# Reshaping a nanobody against a DUF3168 protein

The target was a DUF3168 domain-containing protein from the Brucella/Ochrobactrum group, possibly just one domain of it: MASLSNSLQVAVYNRLLAFTPLTDIVGSGVYDMSTLEAAYPYVTLGDEYNFQDDVTCKKSYRVYFQVDGWSDHRGYKEVKEIAQAVNDALHEYPLDVAGYRLISLSRIKTEYIRQPDGILSHSVSDFLAYIEAL

The starting binder was a 120-residue nanobody: QVQLVESGGGLVQAGGSLRLSCAASGSVSRILDAGWYRQAPGKQREVVATSTAGGITDYADSVKGRFTISRDNDKNTVDLQMNNLKPEDTADYYCRADILGYSRSVAEYWGQGTQVTVSS

The site lay mostly on the target's strands, where aromatic Tyr49, Phe51, Tyr64 and Tyr130 sat among charged Arg62, Glu111 and Asp126. The nanobody met it mainly through its CDR1 and CDR3 loops. Residues are numbered sequentially along each chain, without an antibody numbering scheme.

Every structure and outcome here was computed, and none was measured. Each variant was built on the baseline, meaning the best design up to that point, and compared with it.

## 1. L100R

The CDR3 swap L100R was predicted to strengthen binding greatly. Leucine had only grazed the target's Lys109, whereas arginine formed a salt bridge with the target's Asp126. That pairing probably outweighed two costs: the binder's Arg30 came near the like-charged Lys109, and its Arg104 stopped packing against the target's Val124. This variant became the baseline.

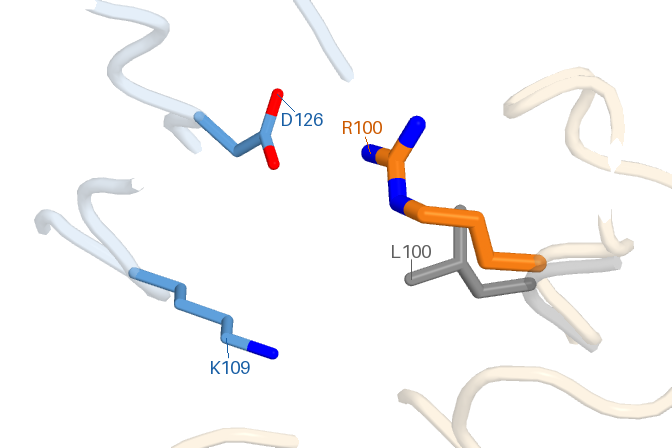
L100R is shown with target Lys109 and Asp126, with the old side chain gray, the new one orange and target residues blue. In every panel, a dashed line is a polar contact in that particular model; some don't hold up in repeat predictions, and the text doesn't count them.

## 2. A53L and S105D

Together, A53L in CDR2 and S105D in CDR3 were strongly disfavored by the calculation. No reliable pose emerged. Alanine had rested against the target's Ile108, and serine against its Tyr49. Leucine may have been too bulky, or aspartate poorly suited to an aromatic neighbor, but the two effects could not be separated.

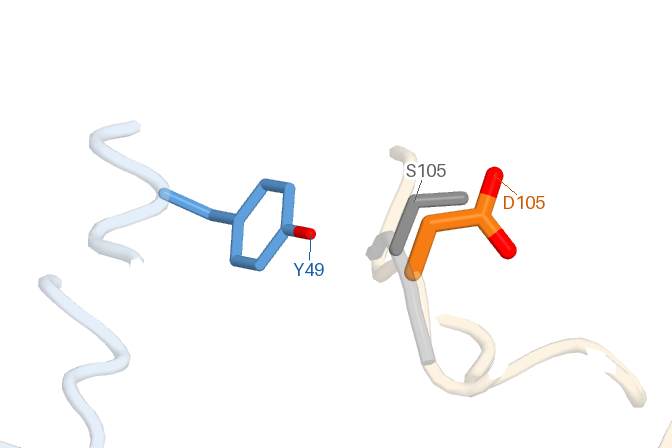
S105D is shown beside target Tyr49.

## 3. T52L and G54R

Two CDR2 swaps, T52L and G54R, were expected to help. Leucine packed against the target's Tyr130, which threonine had hardly reached. Glycine had made no lasting contact, but arginine hydrogen-bonded to the target's Ser104 and lay against its Ser106 and Tyr130. Either swap could have supplied the gain, and both were carried forward.

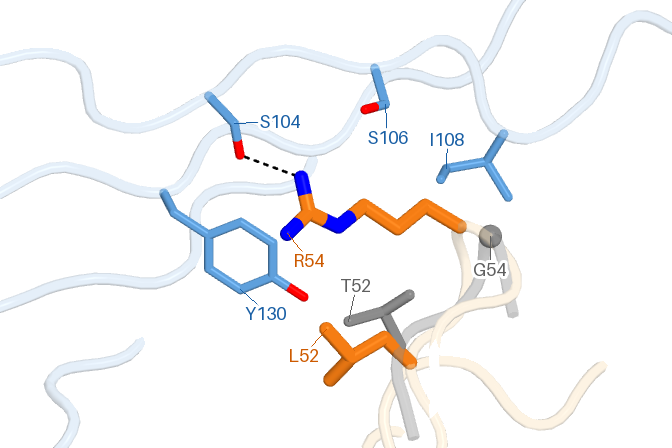
G54R and T52L are shown with target Ser104, Ser106, Ile108 and Tyr130.

## 4. D33Y, R54W, R96W and A107V

Combining D33Y, R54W, R96W and A107V was computed to be highly unfavorable. The model could not place this binder with confidence. In the baseline, Asp33 of CDR1 had packed against the target's Arg62 and hydrogen-bonded to its Tyr130, while Arg54 had contacts of its own. Three new aromatic side chains may have crowded the interface, swamping any relief from removing the binder's Arg96 charge near Arg62.

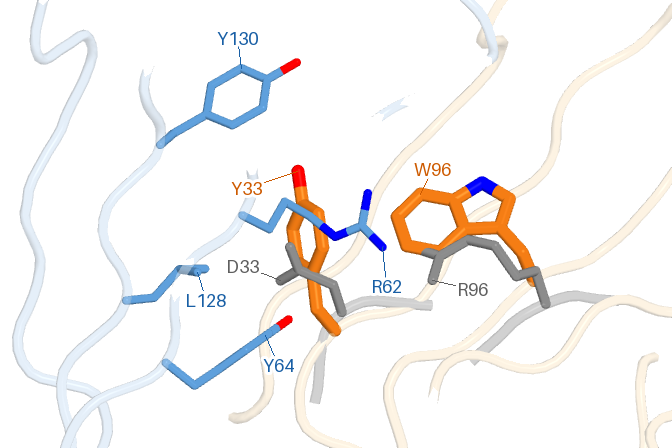
D33Y and R96W are shown with target Arg62, Tyr64, Leu128 and Tyr130.

## 5. S105A

On its own, S105A was predicted to leave binding about the same. Alanine sat against the target's Tyr49 as serine had, suggesting that the hydroxyl contributed little. The binder's Leu52 also lost its packing with the target's Tyr130. The baseline kept serine.

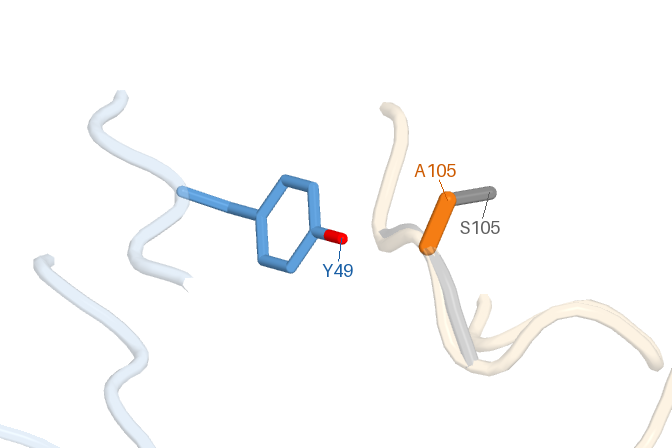
S105A is shown next to target Tyr49.

## 6. L52I

The swap L52I was expected to reduce affinity sharply. Isoleucine still packed against the target's Tyr130, and the binder's Asp33 even gained a salt bridge with the target's Arg62. The binder's Ala53 did lose its hold on the target's Ile108, perhaps because CDR2 sat differently. These contacts did not readily explain so large a drop.

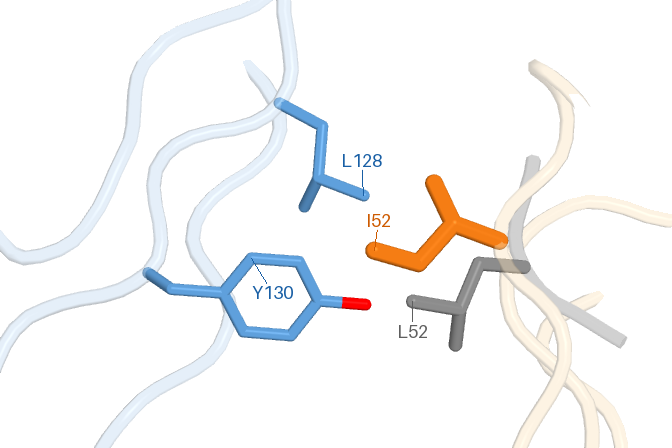
L52I is shown with target Leu128 and Tyr130.

## 7. R96E and R104L

In CDR3, R96E with R104L was expected to hurt badly. Glutamate turned a like-charge encounter with the target's Arg62 into a salt bridge, which looks attractive. However, Arg104 had hydrogen-bonded to the target's Gln66 and paired with its Asp126, and leucine could do neither. The binder's Leu52 also came off the target's Tyr130. Losing Arg104 was the likelier cause, though neither swap was tried alone.

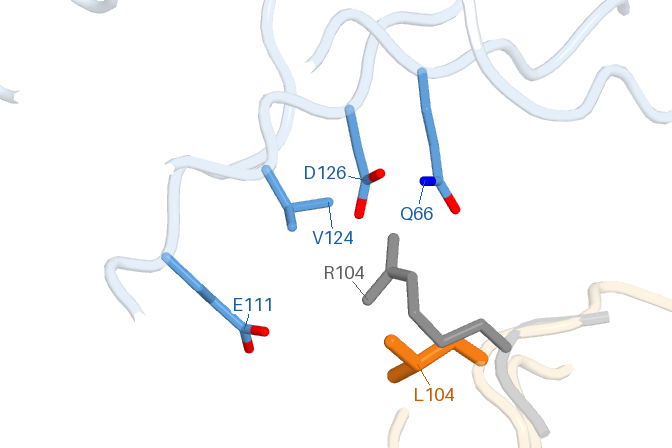
R104L is shown with target Gln66, Glu111, Val124 and Asp126.

## 8. D98Y and E108S

The calculation heavily disfavored D98Y with E108S. No dependable pose was found. Both of these CDR3 acids had formed salt bridges with the target's Arg62. Asp98 had also hydrogen-bonded to the target's Tyr64, and Glu108 had packed against its Phe51. Removing both charges plausibly left Arg62 without adequate partners.

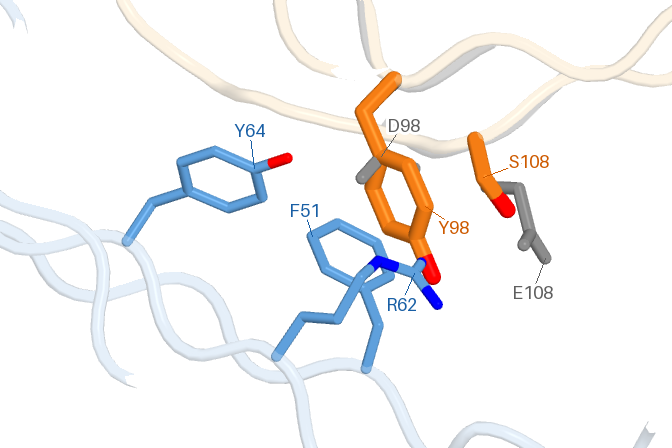
D98Y and E108S are laid onto the earlier design's pose, with target Phe51, Arg62 and Tyr64.

## 9. L52N, A53M, R100H and V106F

A variant carrying L52N, A53M, R100H and V106F was predicted to weaken binding severely. Its placement was too uncertain to read contacts from. Histidine, being shorter and mostly neutral, was a poor candidate to replace the salt bridge from Arg100 to the target's Asp126. Phenylalanine may have overfilled valine's niche among the target's Tyr49, Phe51 and Tyr64. With two CDR2 contacts altered too, no single swap could be blamed.

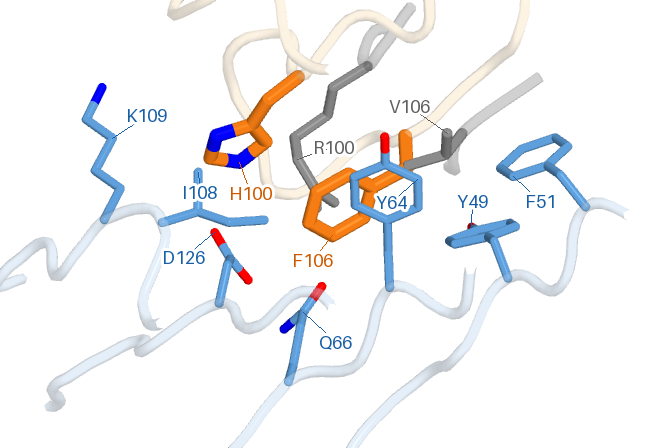
V106F and R100H are shown with nearby target residues, including Tyr49, Phe51, Tyr64 and Asp126.

## 10. R100K

The single swap R100K was computed to be unfavorable. Lysine kept the salt bridge with the target's Asp126, but the binder's Arg104 lost its own bridge to that residue. Positive charge alone was apparently not enough. Arginine's broad, flat tip may have allowed both side chains to share the aspartate.

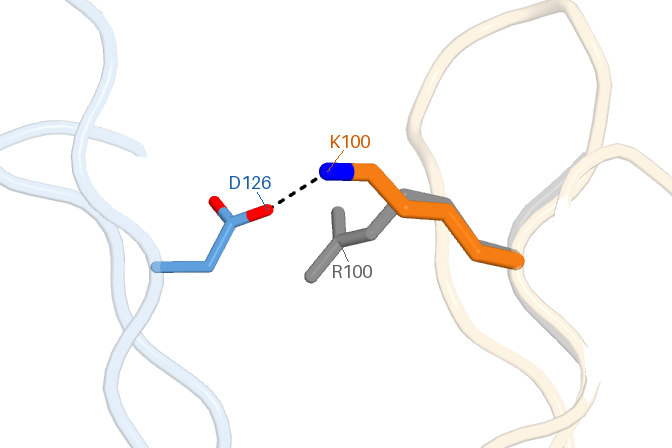
R100K is shown with target Asp126.

## 11. D98V and V106M

Pairing D98V with V106M was expected to reduce affinity substantially. The prediction settled on no trustworthy pose. Valine could not reproduce the polar bonds from Asp98 to the target's Arg62 and Tyr64, while methionine put a longer chain where Val106 had met three aromatic rings. This was another setback involving Asp98, again alongside a second swap.

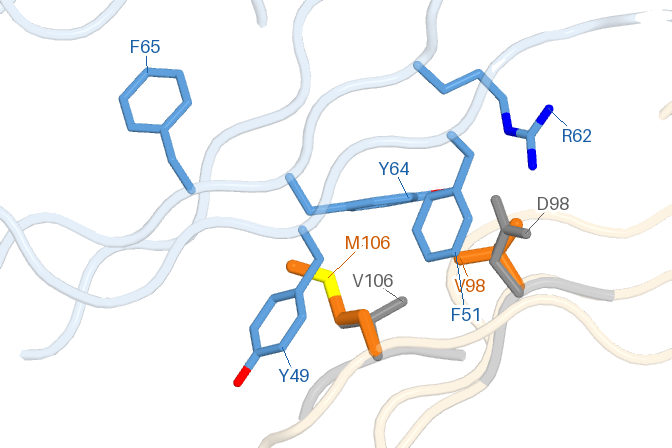
V106M and D98V are laid onto the earlier design's pose, with target Tyr49, Phe51, Arg62, Tyr64 and Phe65.

## 12. A107E

For A107E in CDR3, the calculation showed no real preference. Alanine and glutamate each just brushed the target's Phe51, so this position probably lay at the margin of the interface. Alanine stayed in the baseline.

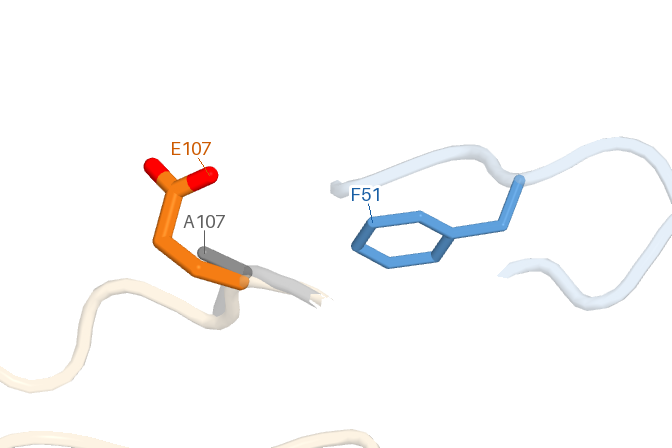
A107E is shown near target Phe51.

## 13. R30S, L52T, R96H and S105A

Taken together, R30S, L52T, R96H and S105A were expected to enhance affinity. Two like-charge encounters disappeared: Arg30 in CDR1 had pressed against the target's Lys109, and Arg96 had been close to its Arg62. Serine made no stable contact, and histidine only skimmed Arg62. The restored threonine gave up the packing with the target's Tyr130, while alanine stayed against its Tyr49. The binder's Arg54 gained a hydrogen bond to the backbone of the target's Arg107.

Reduced repulsion is a reasonable explanation, especially as S105A alone had been neutral, but it was not isolated. All four swaps entered the baseline.

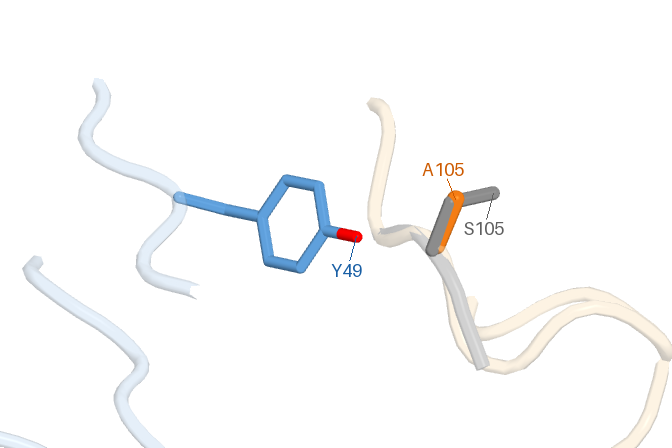
S105A is shown with target Tyr49.

## 14. L32Q, R54L, V106I and E108M

The combination of L32Q, R54L, V106I and E108M was computed to be roughly neutral. Every position kept its packing on the target: glutamine on Tyr64, leucine on Ser106, isoleucine among Tyr49, Phe51 and Tyr64, and methionine on Phe51. Gone were the hydrogen bond from Arg54 and the salt bridge from Glu108. Those bonds may have been dispensable, or gains and losses may have cancelled. The baseline was unchanged.

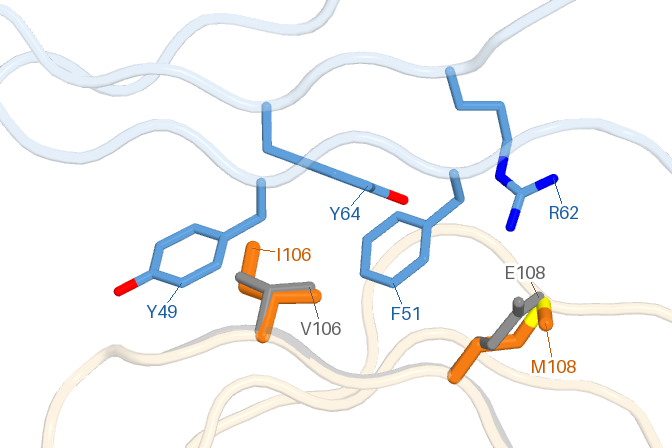
V106I and E108M are shown with target Tyr49, Phe51, Arg62 and Tyr64.

## 15. R54K and R104S

Making R54K and R104S together was predicted to weaken binding. Lysine kept the charge but made only glancing contact with the target's Ser106, Arg107 and Ile108, losing both packing and the backbone hydrogen bond. Serine was too short to take over arginine's bonds to the target's Gln66 and Asp126. Either loss could have mattered.

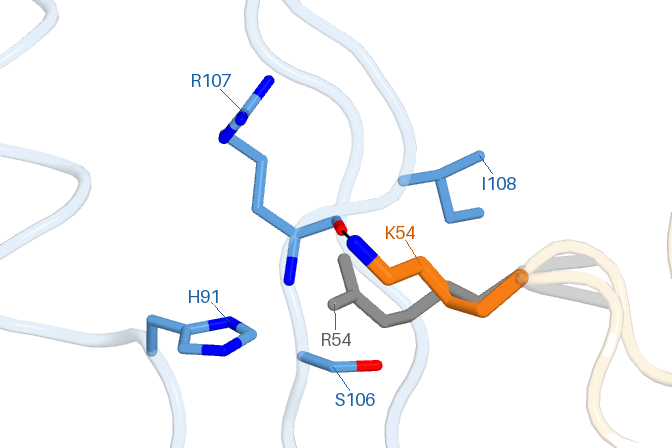
R54K is shown with target His91, Ser106, Arg107 and Ile108.

## 16. D33L, T52F, R54Q and R100K

The set D33L, T52F, R54Q and R100K was strongly disfavored by the calculation. Phenylalanine packed against the target's Leu128 and Tyr130, and the binder's Leu32 reached the target's Ile108. But leucine at 33 lost the hydrogen bonds to the target's Tyr64 and Tyr130, and glutamine found no steady partner. Lysine again paired with the target's Asp126 while the binder's Arg104 let go, this time of the target's Gln66 too. The added packing apparently could not offset these losses.

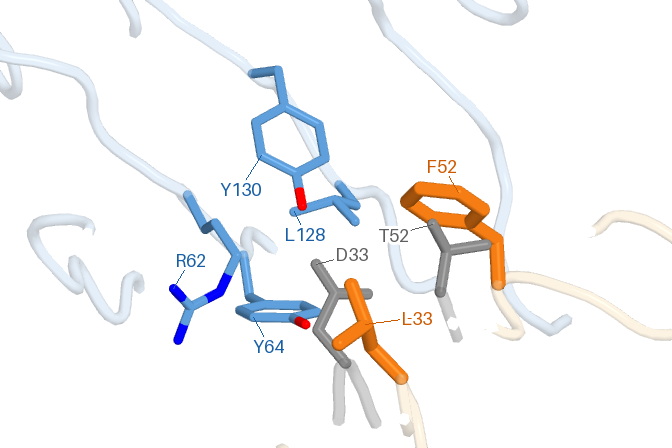
D33L and T52F are shown with target Arg62, Tyr64, Leu128 and Tyr130.

## 17. D98N

By itself, D98N was expected to hurt greatly. Asparagine is nearly aspartate's shape but has no charge. It lost the salt bridge to the target's Arg62 and the contacts with Tyr64, resting instead on Phe51. The whole pose shifted: the binder's Asp33 paired with Arg62 and gave up its bond to the target's Tyr130, while the binder's Arg54 and Ala105 lost contacts too. This suggested that the charge at 98 held the nanobody in register.

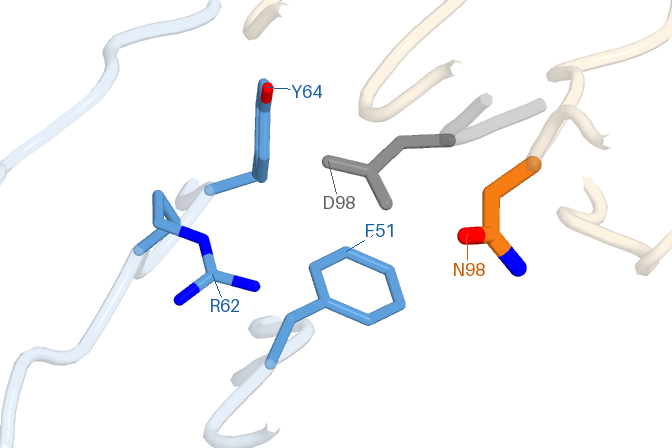
D98N is shown with target Phe51, Arg62 and Tyr64.

## What this target asks of a binder

The best design overall was variant 13: QVQLVESGGGLVQAGGSLRLSCAASGSVSSILDAGWYRQAPGKQREVVATSTARGITDYADSVKGRFTISRDNDKNTVDLQMNNLKPEDTADYYCHADIRGYSRAVAEYWGQGTQVTVSS

It differed from the start by R30S, G54R, R96H, L100R and S105A. It had a confidently modelled interface and was predicted to bind far more strongly.

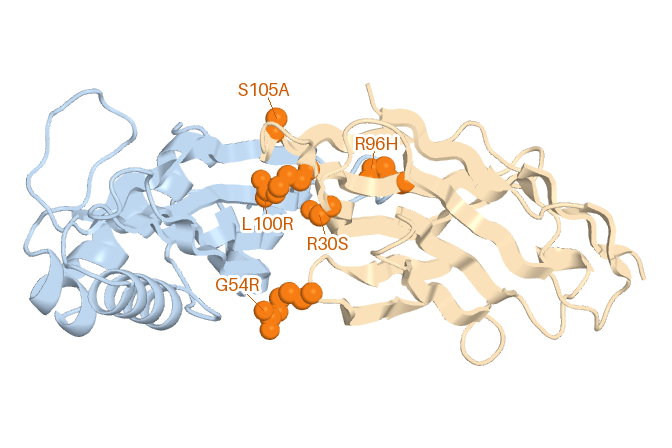
The final complex is shown with the target pale blue, the binder pale orange and side chains that differ from the start as orange spheres.

The predictions favored two charged anchors in CDR3. One was Asp98, facing the target's Arg62 and Tyr64. The other was Arg100, sharing the target's Asp126 with the binder's Arg104. Even the close substitutes Asn98 and Lys100 were disfavored. Keeping Asp33 and Arg104 also looked wise, though they were only replaced in combinations.

Around those anchors, the predictions favored modest side chains on the binder: valine or isoleucine at 106 among the target's Tyr49, Phe51 and Tyr64, serine or alanine at 105, and alanine at 53 against the target's Ile108. Position 54 seemed to want a side chain that packed on the target's Ser106, as arginine and leucine did. Position 107 tolerated glutamate.

The calculations argued against isoleucine at 52 and against trading polar anchors for hydrophobic bulk. More tentatively, they favored keeping positive charge off positions 30 and 96, which faced the target's Lys109 and Arg62.